The binder covers a patch of a TfoX N-terminal domain-containing protein where β-strands meet loops, presenting two adjacent methionines among tyrosines and charged side chains. The binder is an antibody Fv, numbered sequentially along each chain.

Target: MATSKEGKDFILEQTSLLDCVTARPMMGEYLLYNDGLLFGGIYDERLLVKIVPENEKYNMEEVIPYKGAKPMYHLEETWNRELVRDIILDTCKGLPINTKK

Starting design: VH: EVQLVESGAEVKKPGSSVKVSCKASGYTFDVDIAHWVRQAPGQGLEWMGGINVNEGSTYYAQKFQGRVTITADESTSTAYMELSSLRSEDTAVYYCARVSPKEGYGTLVWGQGTTVTVSS VL: QSALTQPASVSGSLGQSVTISCTGTSSDIGRDYSVSWYQQHPGKAPNLMIYEDIRASGVSNRFSGSKSGNTASLTISGLQAEDEADYYCSSFISFLDLVFGGGTKLTVL

Folding the sequences together gives this model.
Amino acid sequence: MATSKEGKDFILEQTSLLDCVTARPMMGEYLLYNDGLLFGGIYDERLLVKIVPENEKYNMEEVIPYKGAKPMYHLEETWNRELVRDIILDTCKGLPINTKK
Amino acid sequence: EVQLVESGAEVKKPGSSVKVSCKASGYTFDVDIAHWVRQAPGQGLEWMGGINVNEGSTYYAQKFQGRVTITADESTSTAYMELSSLRSEDTAVYYCARVSPKEGYGTLVWGQGTTVTVSS
Amino acid sequence: QSALTQPASVSGSLGQSVTISCTGTSSDIGRDYSVSWYQQHPGKAPNLMIYEDIRASGVSNRFSGSKSGNTASLTISGLQAEDEADYYCSSFISFLDLVFGGGTKLTVL
């Protein structure tokens, strides 16, 4: 499984309504941060977000990002930048705020 | 510069268990992946399993499924490997190998190895 | 689980070049998964030499890595006595799924 640089760049473009989304490469995939808070990643070209109560309302598909991992939500509608922004913000609301970076 | 320190050498009897630790320092992780790899005398490297230290997610090599348990303590950056029902064939050096996310690529840094000897 | 195949041994004379192969499948090396090469001297832990086609810090430019299809290759030019060691290829096929080759003993004649 892997995510191309082009796929990562495309996904980051879809997050453009947020000012502080960054990606960190890791073992052929990408970790995604919003203002330093790790909320998800890009796995096999797919935008995945951590599962929290605040993002259950979006009815996203649960997927396993890699063997042995906990499930994540697959954000399929990446073309909808307002939805992407809303999902990322709700995901971050459900995460520990002061995670050390 | 990541530094890994494993626990000391052990001599064990058949049928017992061993637990090896691997403490990392100089490592700042948002995602910390640890692997356990063993090497019997004169043999190659044999992957046993891995853990995401932050989440506790694990994956084991099928050969060791049911005998190996890999755990971690995120607060101390320490990974553990416990191998049960030891046999003489489990005599090996047990390496901790942790992913170092440098310049966007995963690489392994290795502990010094823990010698486990299983004998009557 | 897939294993990576390496020759058990290779040899070369001082100053010559050798290439160590690492053959996997279309499900690992052939899917552009990263390949790393480790050198191990007797009694010591493995040491990273190459990840993908990039040398690790402090590794001589005599070492190079390449990949074609399902096979990765480590080439060592200008062989020196200290190059005599065991060499392992490895590949991450996911964050938690790591495979190693069987190892190749390099003898410098």

All structures and binding changes here come from a computer model's assessment of each interface, not from experiments.

## Variant 1

Q: How would heavy-chain p.Phe29Tyr + p.Val99Tyr change engagement with the target?

A: Predicted engagement strengthens, making this the running best. In CDR-H3, Val99 rests against target Met27, while the larger tyrosine also reaches Met26. CDR-H1 position 29 stays peripheral, and light-chain Arg31 gains a hydrogen bond to the target's Met1 backbone. Covering more methionine surface may help, but neither mutation is tested alone.

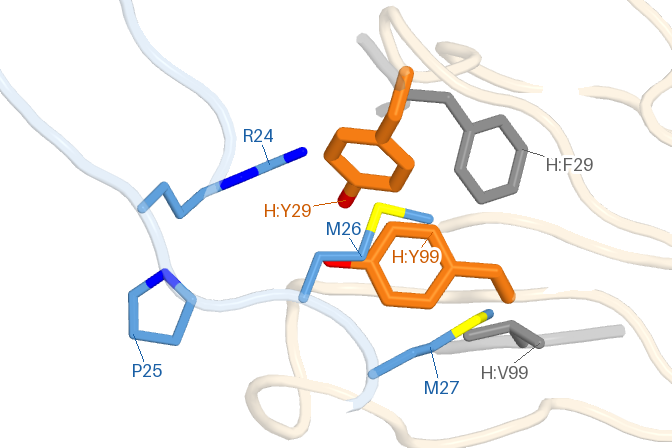
Heavy-chain p.Phe29Tyr + p.Val99Tyr, with old side chains gray, new ones orange, and target Arg24, Pro25, Met26 and Met27 blue. These views use one predicted model apiece and draw its polar contacts as dashes; only those that persist from model to model count as bonds in the text.

## Variant 2

Q: Would heavy-chain p.Tyr27Ile + light-chain p.Asp32Ser be an upgrade for binding?

A: Yes, a large predicted upgrade, and both carry forward. Heavy-chain position 27 makes no lasting contact either way, and light-chain position 32 still grazes target Gly28. The benefit may be indirect: heavy-chain Gly104 gains a backbone-to-backbone hydrogen bond with target Met27, heavy-chain Tyr29 meets target Met26, and light-chain Tyr33 meets target Gly28, although heavy-chain Tyr105 leaves target Pro25.

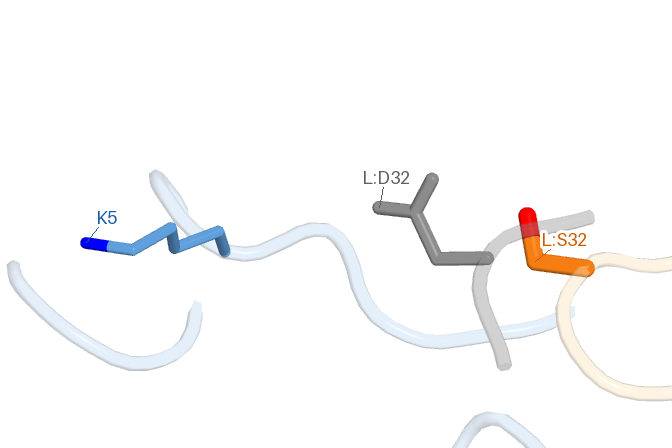
Light-chain p.Asp32Ser with target Lys5.

## Variant 3

Q: With heavy-chain p.Thr28Gln + light-chain p.Phe95Leu, does the binder hold on any differently?

A: Yes, it is predicted to lose hold. Heavy-chain Gln28 hydrogen-bonds to target Arg24, which threonine only brushes, but the smaller Leu95 in CDR-L3 gives up target Met27. The binder shifts, and heavy-chain Tyr29 leaves target Arg24 and Met26. Lost packing may outweigh the new bond.

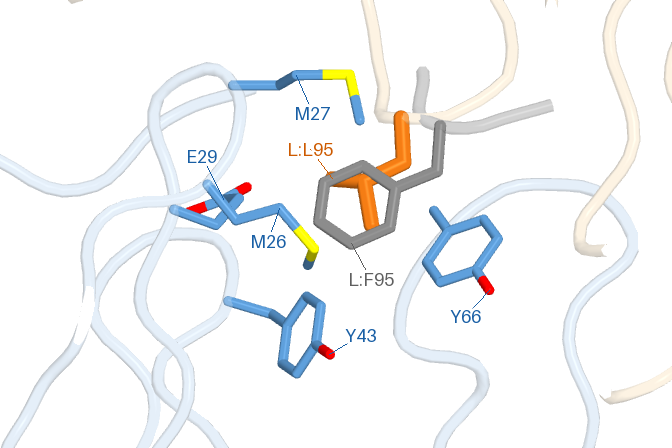
Light-chain p.Phe95Leu among target Met26, Met27, Glu29, Tyr43 and Tyr66.

## Variant 4

Q: With light-chain p.Phe92Tyr + p.Phe95Ile, is binding tightened or loosened?

A: Greatly loosened, by the prediction. Both CDR-L3 positions keep their partners, including target Met27, so their own contacts do not explain it. The binder moves, however, losing the heavy-chain Gly104 bond and heavy-chain Tyr29 packing. An added hydroxyl or a branched side chain may fit this surface less snugly than phenylalanine.

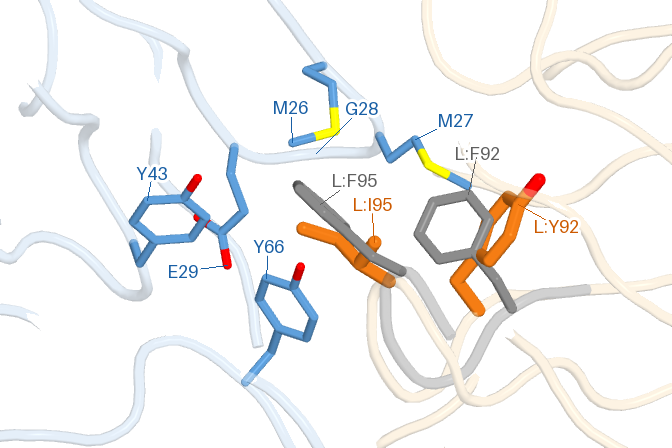
Light-chain p.Phe92Tyr + p.Phe95Ile beside target Met26 through Glu29, Tyr43 and Tyr66.

## Variant 5

Q: How would heavy-chain p.Gly106Ser + light-chain p.Phe95Met change engagement?

A: Modelled engagement weakens. In CDR-H3, Ser106 turns a glancing contact with target Met27 into a hydrogen bond to its backbone. Light-chain Met95 loses target Glu29, and the binder resettles without its heavy-chain Tyr29 packing. Flexible methionine may be a poor stand-in for a flat ring, though serine could share the blame.

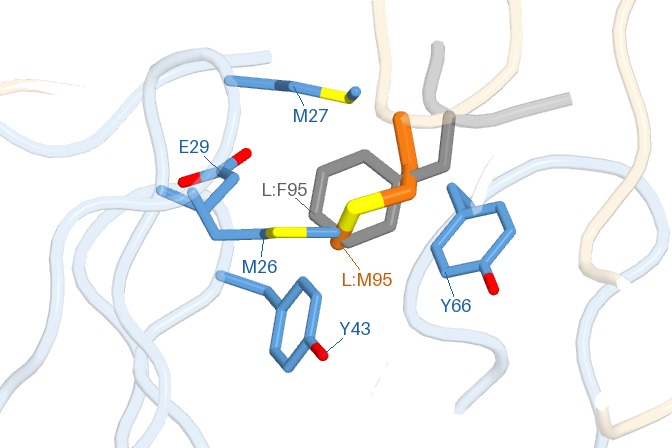
Light-chain p.Phe95Met among target Met26, Met27, Glu29, Tyr43 and Tyr66.

## Variant 6

Q: Suppose we swap in heavy-chain p.Ile27Tyr + p.Tyr99Thr + light-chain p.Tyr33Asn. Is that an upgrade?

A: No, a predicted downgrade. Heavy-chain position 27 remains out of contact, and heavy-chain Thr99 still meets target Met26 and Met27. In CDR-L1, Tyr33 covers target Met27 and Gly28, whereas the small, polar asparagine only skims Met1 and Ala2. The binder shifts and loses the heavy-chain Gly104 bond. Reduced light-chain cover of target Met27 may contribute.

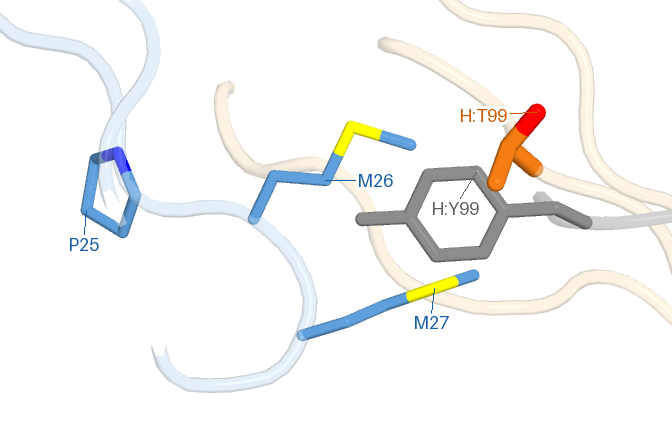
Heavy-chain p.Tyr99Thr beside target Pro25, Met26 and Met27.

## Variant 7

Q: Does heavy-chain p.Lys102Asp + p.Gly106Ser alter the binder's hold?

A: Yes, its predicted hold drops sharply. CDR-H3 position 102 reverses charge but has no stable contact before or after. Nearby Ser106 again bonds to the target's Met27 backbone, while heavy-chain Gly104 loses its bond there and heavy-chain Tyr29 leaves target Met26. Either mutation could reshape the loop, and the contacts leave the size of the drop unexplained.

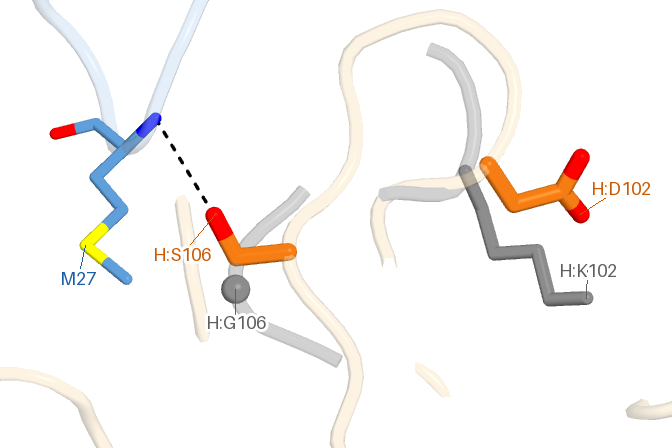
Heavy-chain p.Lys102Asp + p.Gly106Ser with target Met27.

## Variant 8

Q: Does heavy-chain p.Ile33Trp + light-chain p.Ser32Asp + p.Leu96Lys tighten or loosen binding?

A: Predicted binding is far looser. The model cannot place this variant reliably, so its contacts are unknown. In the running best, heavy-chain Ile33 grazes target Met26, light-chain Ser32 grazes target Gly28, and light-chain Leu96 lies against target Tyr66 and Gly68. Tryptophan's bulk or the new charges might disrupt that fit.

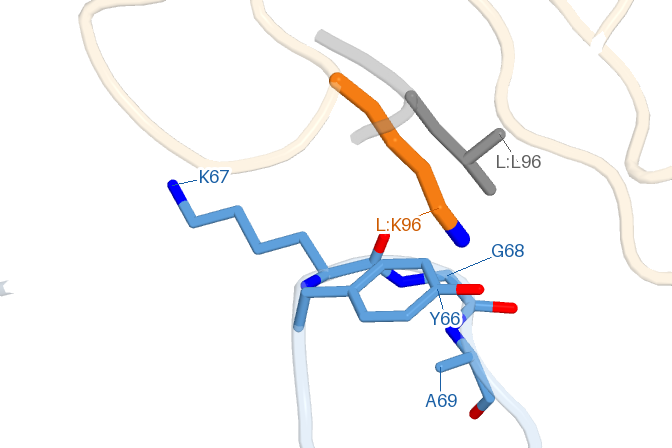
Light-chain p.Leu96Lys, overlaid on the earlier design's pose, with target Tyr66 through Ala69.

## Variant 9

Q: What does heavy-chain p.Gly106Ser + light-chain p.Tyr33Asn + p.Phe92Tyr do to engagement?

A: Computed engagement weakens greatly. Heavy-chain Ser106 only brushes target Pro25 through Met27 this time. Light-chain Asn33 gives up target Met27 and Gly28, while light-chain Tyr92 keeps target Met27. The binder shifts, and heavy-chain Glu55 loses its backbone hydrogen bond to target Lys70. More polar surroundings may suit the greasy methionine poorly.

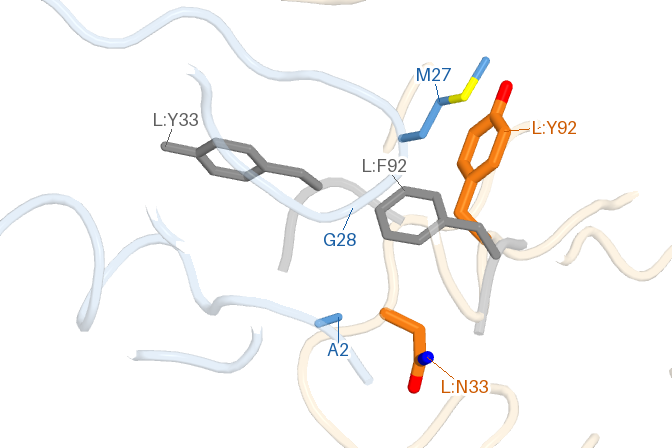
Light-chain p.Tyr33Asn + p.Phe92Tyr near target Ala2, Met27 and Gly28, with the old binder overlaid on the new pose.

## Variant 10

Q: Would heavy-chain p.Ile33Leu + p.Gly104Val + light-chain p.Phe92Trp be an upgrade?

A: No, a large downgrade in the model. Heavy-chain Leu33 meets target Met26 more fully than isoleucine does, and light-chain Trp92 stays against target Met27. Heavy-chain Val104, however, loses glycine's backbone bond to that residue. Branched valine may disfavor a loop shape that glycine allows, though its effect is not isolated.

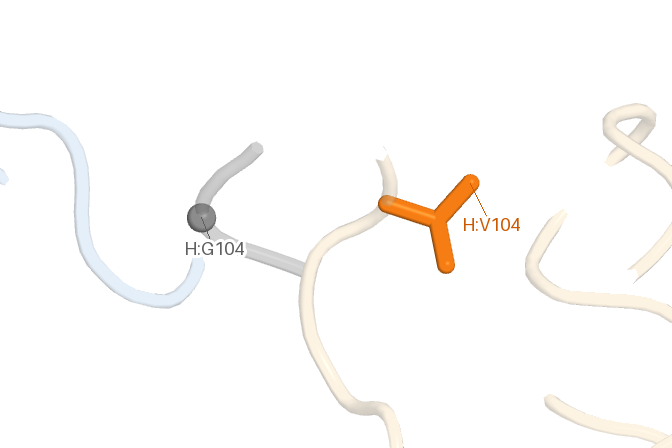
Heavy-chain p.Gly104Val, with the old binder overlaid on the new pose.

## Variant 11

Q: If we swap in heavy-chain p.Thr28Met + light-chain p.Phe92His, does the hold change?

A: Yes, the binder is expected to hold less well. Heavy-chain position 28 still just reaches target Arg24. Light-chain His92 keeps target Met27, but its smaller, more polar ring may suit methionine less. Light-chain Tyr33 trades target Gly28 for Ala2 and Glu29, and the heavy-chain Gly104 bond disappears.

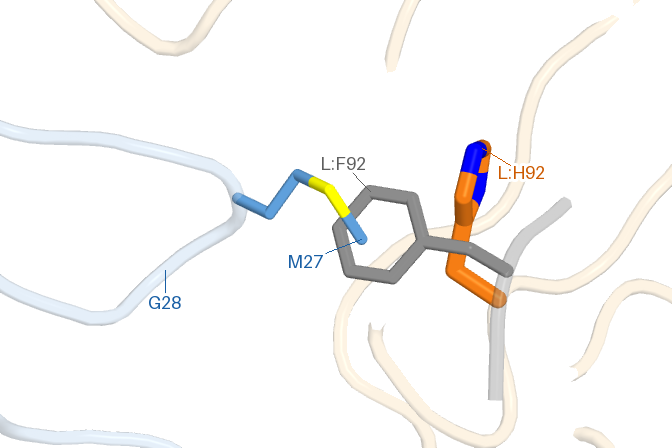
Light-chain p.Phe92His beside target Met27 and Gly28.

## Variant 12

Q: With heavy-chain p.Gly104Asp + light-chain p.Tyr33Asn + p.Phe95Met, is binding tightened or loosened?

A: Much loosened, as modelled. Heavy-chain Asp104 loses the backbone bond to target Met27, light-chain Asn33 leaves target Met27 and Gly28, and light-chain Met95 loses target Glu29. The binder also shifts. Removing two rings and a flexible glycine plausibly spoils the fit around this target loop.

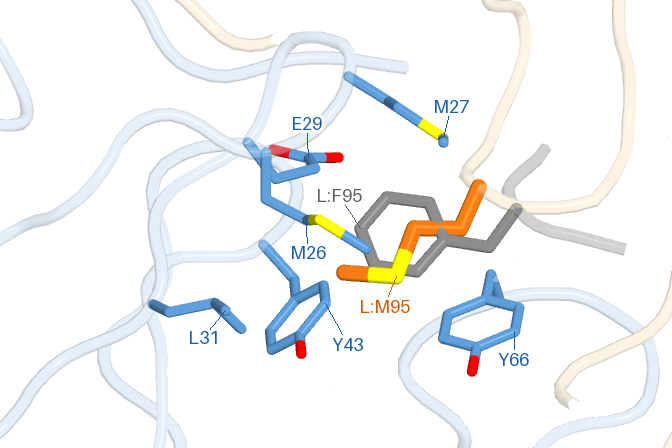
Light-chain p.Phe95Met among target Met26, Met27, Glu29, Leu31, Tyr43 and Tyr66.

## Variant 13

Q: How would heavy-chain p.Gly106Ala + light-chain p.Ser94Ala change engagement?

A: Predicted engagement falls steeply. Heavy-chain Ala106 presses against target Pro25, whereas glycine grazes Met27. Light-chain Ala94 loses serine's faint contacts with target Met27, Tyr66 and Lys67. The binder moves, shedding heavy-chain Tyr29 packing and the heavy-chain Glu55 bond. Even a methyl may crowd CDR-H3, though the missing hydroxyl could also matter.

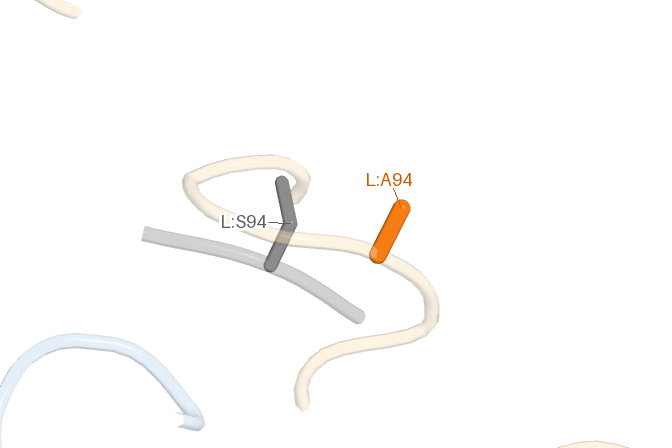
Light-chain p.Ser94Ala, with the old binder overlaid on the new pose.

## Variant 14

Q: Suppose we swap in heavy-chain p.Tyr99Thr + light-chain p.Tyr33Asn + p.Ser34Leu. Is that an upgrade?

A: Yes, a predicted upgrade, and it becomes the running best. Heavy-chain Thr99 now only skims target Met26 and Met27, and light-chain Asn33 leaves target Met27 and Gly28. But Leu34 in CDR-L1 settles against target Met27, where serine makes no lasting contact. The binder shifts and loses the heavy-chain Gly104 bond, while heavy-chain Ile33, Ser57 and Tyr105 engage target Met27, Gly68 and Pro25, respectively.

Nonpolar leucine plausibly replaces the cover the tyrosines provide. Variant 6 shares the other two mutations and fares worse, but it also changes heavy-chain position 27, so leucine's role remains an inference.

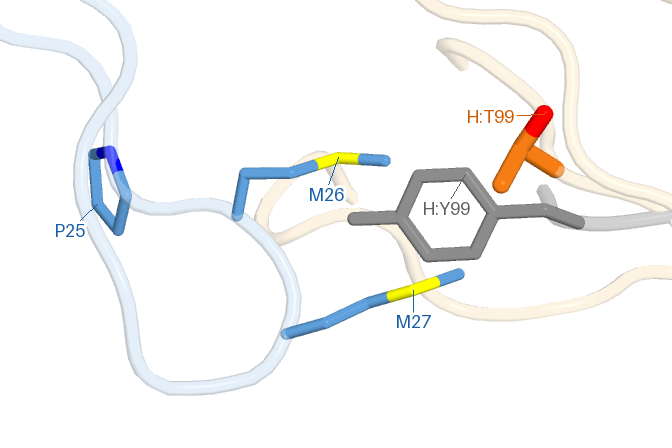
Heavy-chain p.Tyr99Thr beside target Pro25, Met26 and Met27.

## Variant 15

Q: With light-chain p.Arg31Leu + p.Phe95Val, does the binder hold on differently?

A: Yes, its predicted hold is far weaker. In CDR-L1, Leu31 exchanges arginine's salt bridge to target Asp44 for contact with target Met1. Light-chain Val95 keeps target Met26 and Tyr66 but loses the target's Met27, Glu29, Leu31 and Tyr43. Valine seems too short to span this patch, and the lost charge pair may add to the cost.

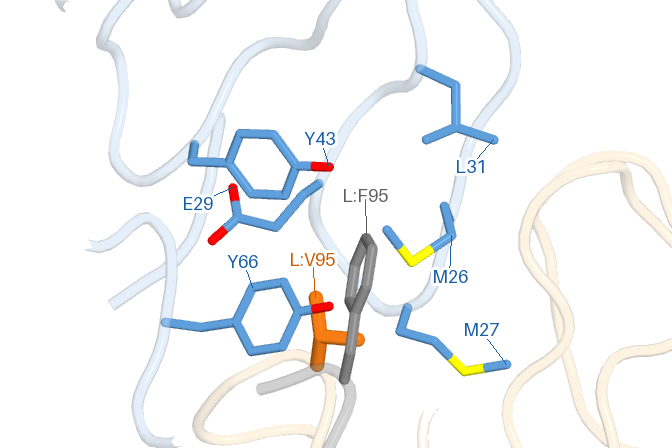
Light-chain p.Phe95Val among target Met26, Met27, Glu29, Leu31, Tyr43 and Tyr66.

## What the predictions favor

Variant 14 is the overall best, with predicted binding far better than the start's. Its net changes are heavy-chain p.Tyr27Ile + p.Phe29Tyr + p.Val99Thr and light-chain p.Asp32Ser + p.Tyr33Asn + p.Ser34Leu.

Final design: VH: EVQLVESGAEVKKPGSSVKVSCKASGITYDVDIAHWVRQAPGQGLEWMGGINVNEGSTYYAQKFQGRVTITADESTSTAYMELSSLRSEDTAVYYCARTSPKEGYGTLVWGQGTTVTVSS VL: QSALTQPASVSGSLGQSVTISCTGTSSDIGRSNLVSWYQQHPGKAPNLMIYEDIRASGVSNRFSGSKSGNTASLTISGLQAEDEADYYCSSFISFLDLVFGGGTKLTVL

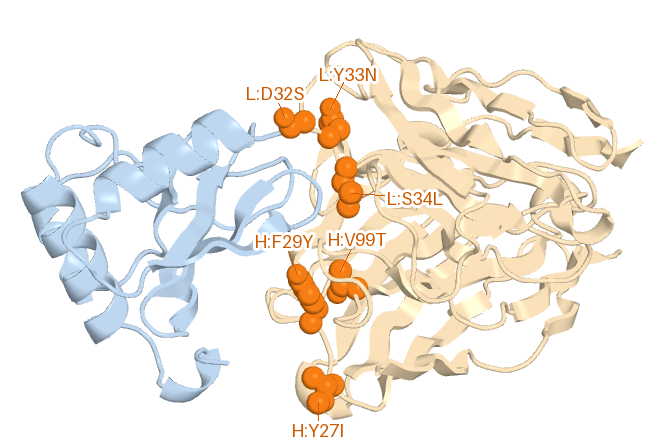
The final complex, with the target pale blue, the binder pale orange and side chains that differ from the start as orange spheres.

The predictions favor nonpolar cover around target Met26 and Met27. Heavy-chain Tyr29 and Val31 meet the first, while heavy-chain Ile33 and light-chain Leu34 and Phe92 surround the second. The light-chain Phe95 ring spans both and reaches target Tyr43 and Tyr66, with light-chain Leu96 alongside.

Polar contacts complete the modelled interface. Acidic heavy-chain Asp30 pairs with target Arg24, and basic light-chain Arg31 with target Asp44. Heavy-chain Ser57 bonds to the target's Gly68 backbone, and heavy-chain Tyr105 now supplies the backbone bond to target Met27.

Because the mutations come in groups, the cautions are inferences. The predictions favor keeping light-chain Phe92 and Phe95 and heavy-chain Gly104 and Gly106, since every variant that replaces one fares worse. They also argue against stripping light-chain cover from target Met27 without replacing it, or trading established packing for an extra hydrogen bond.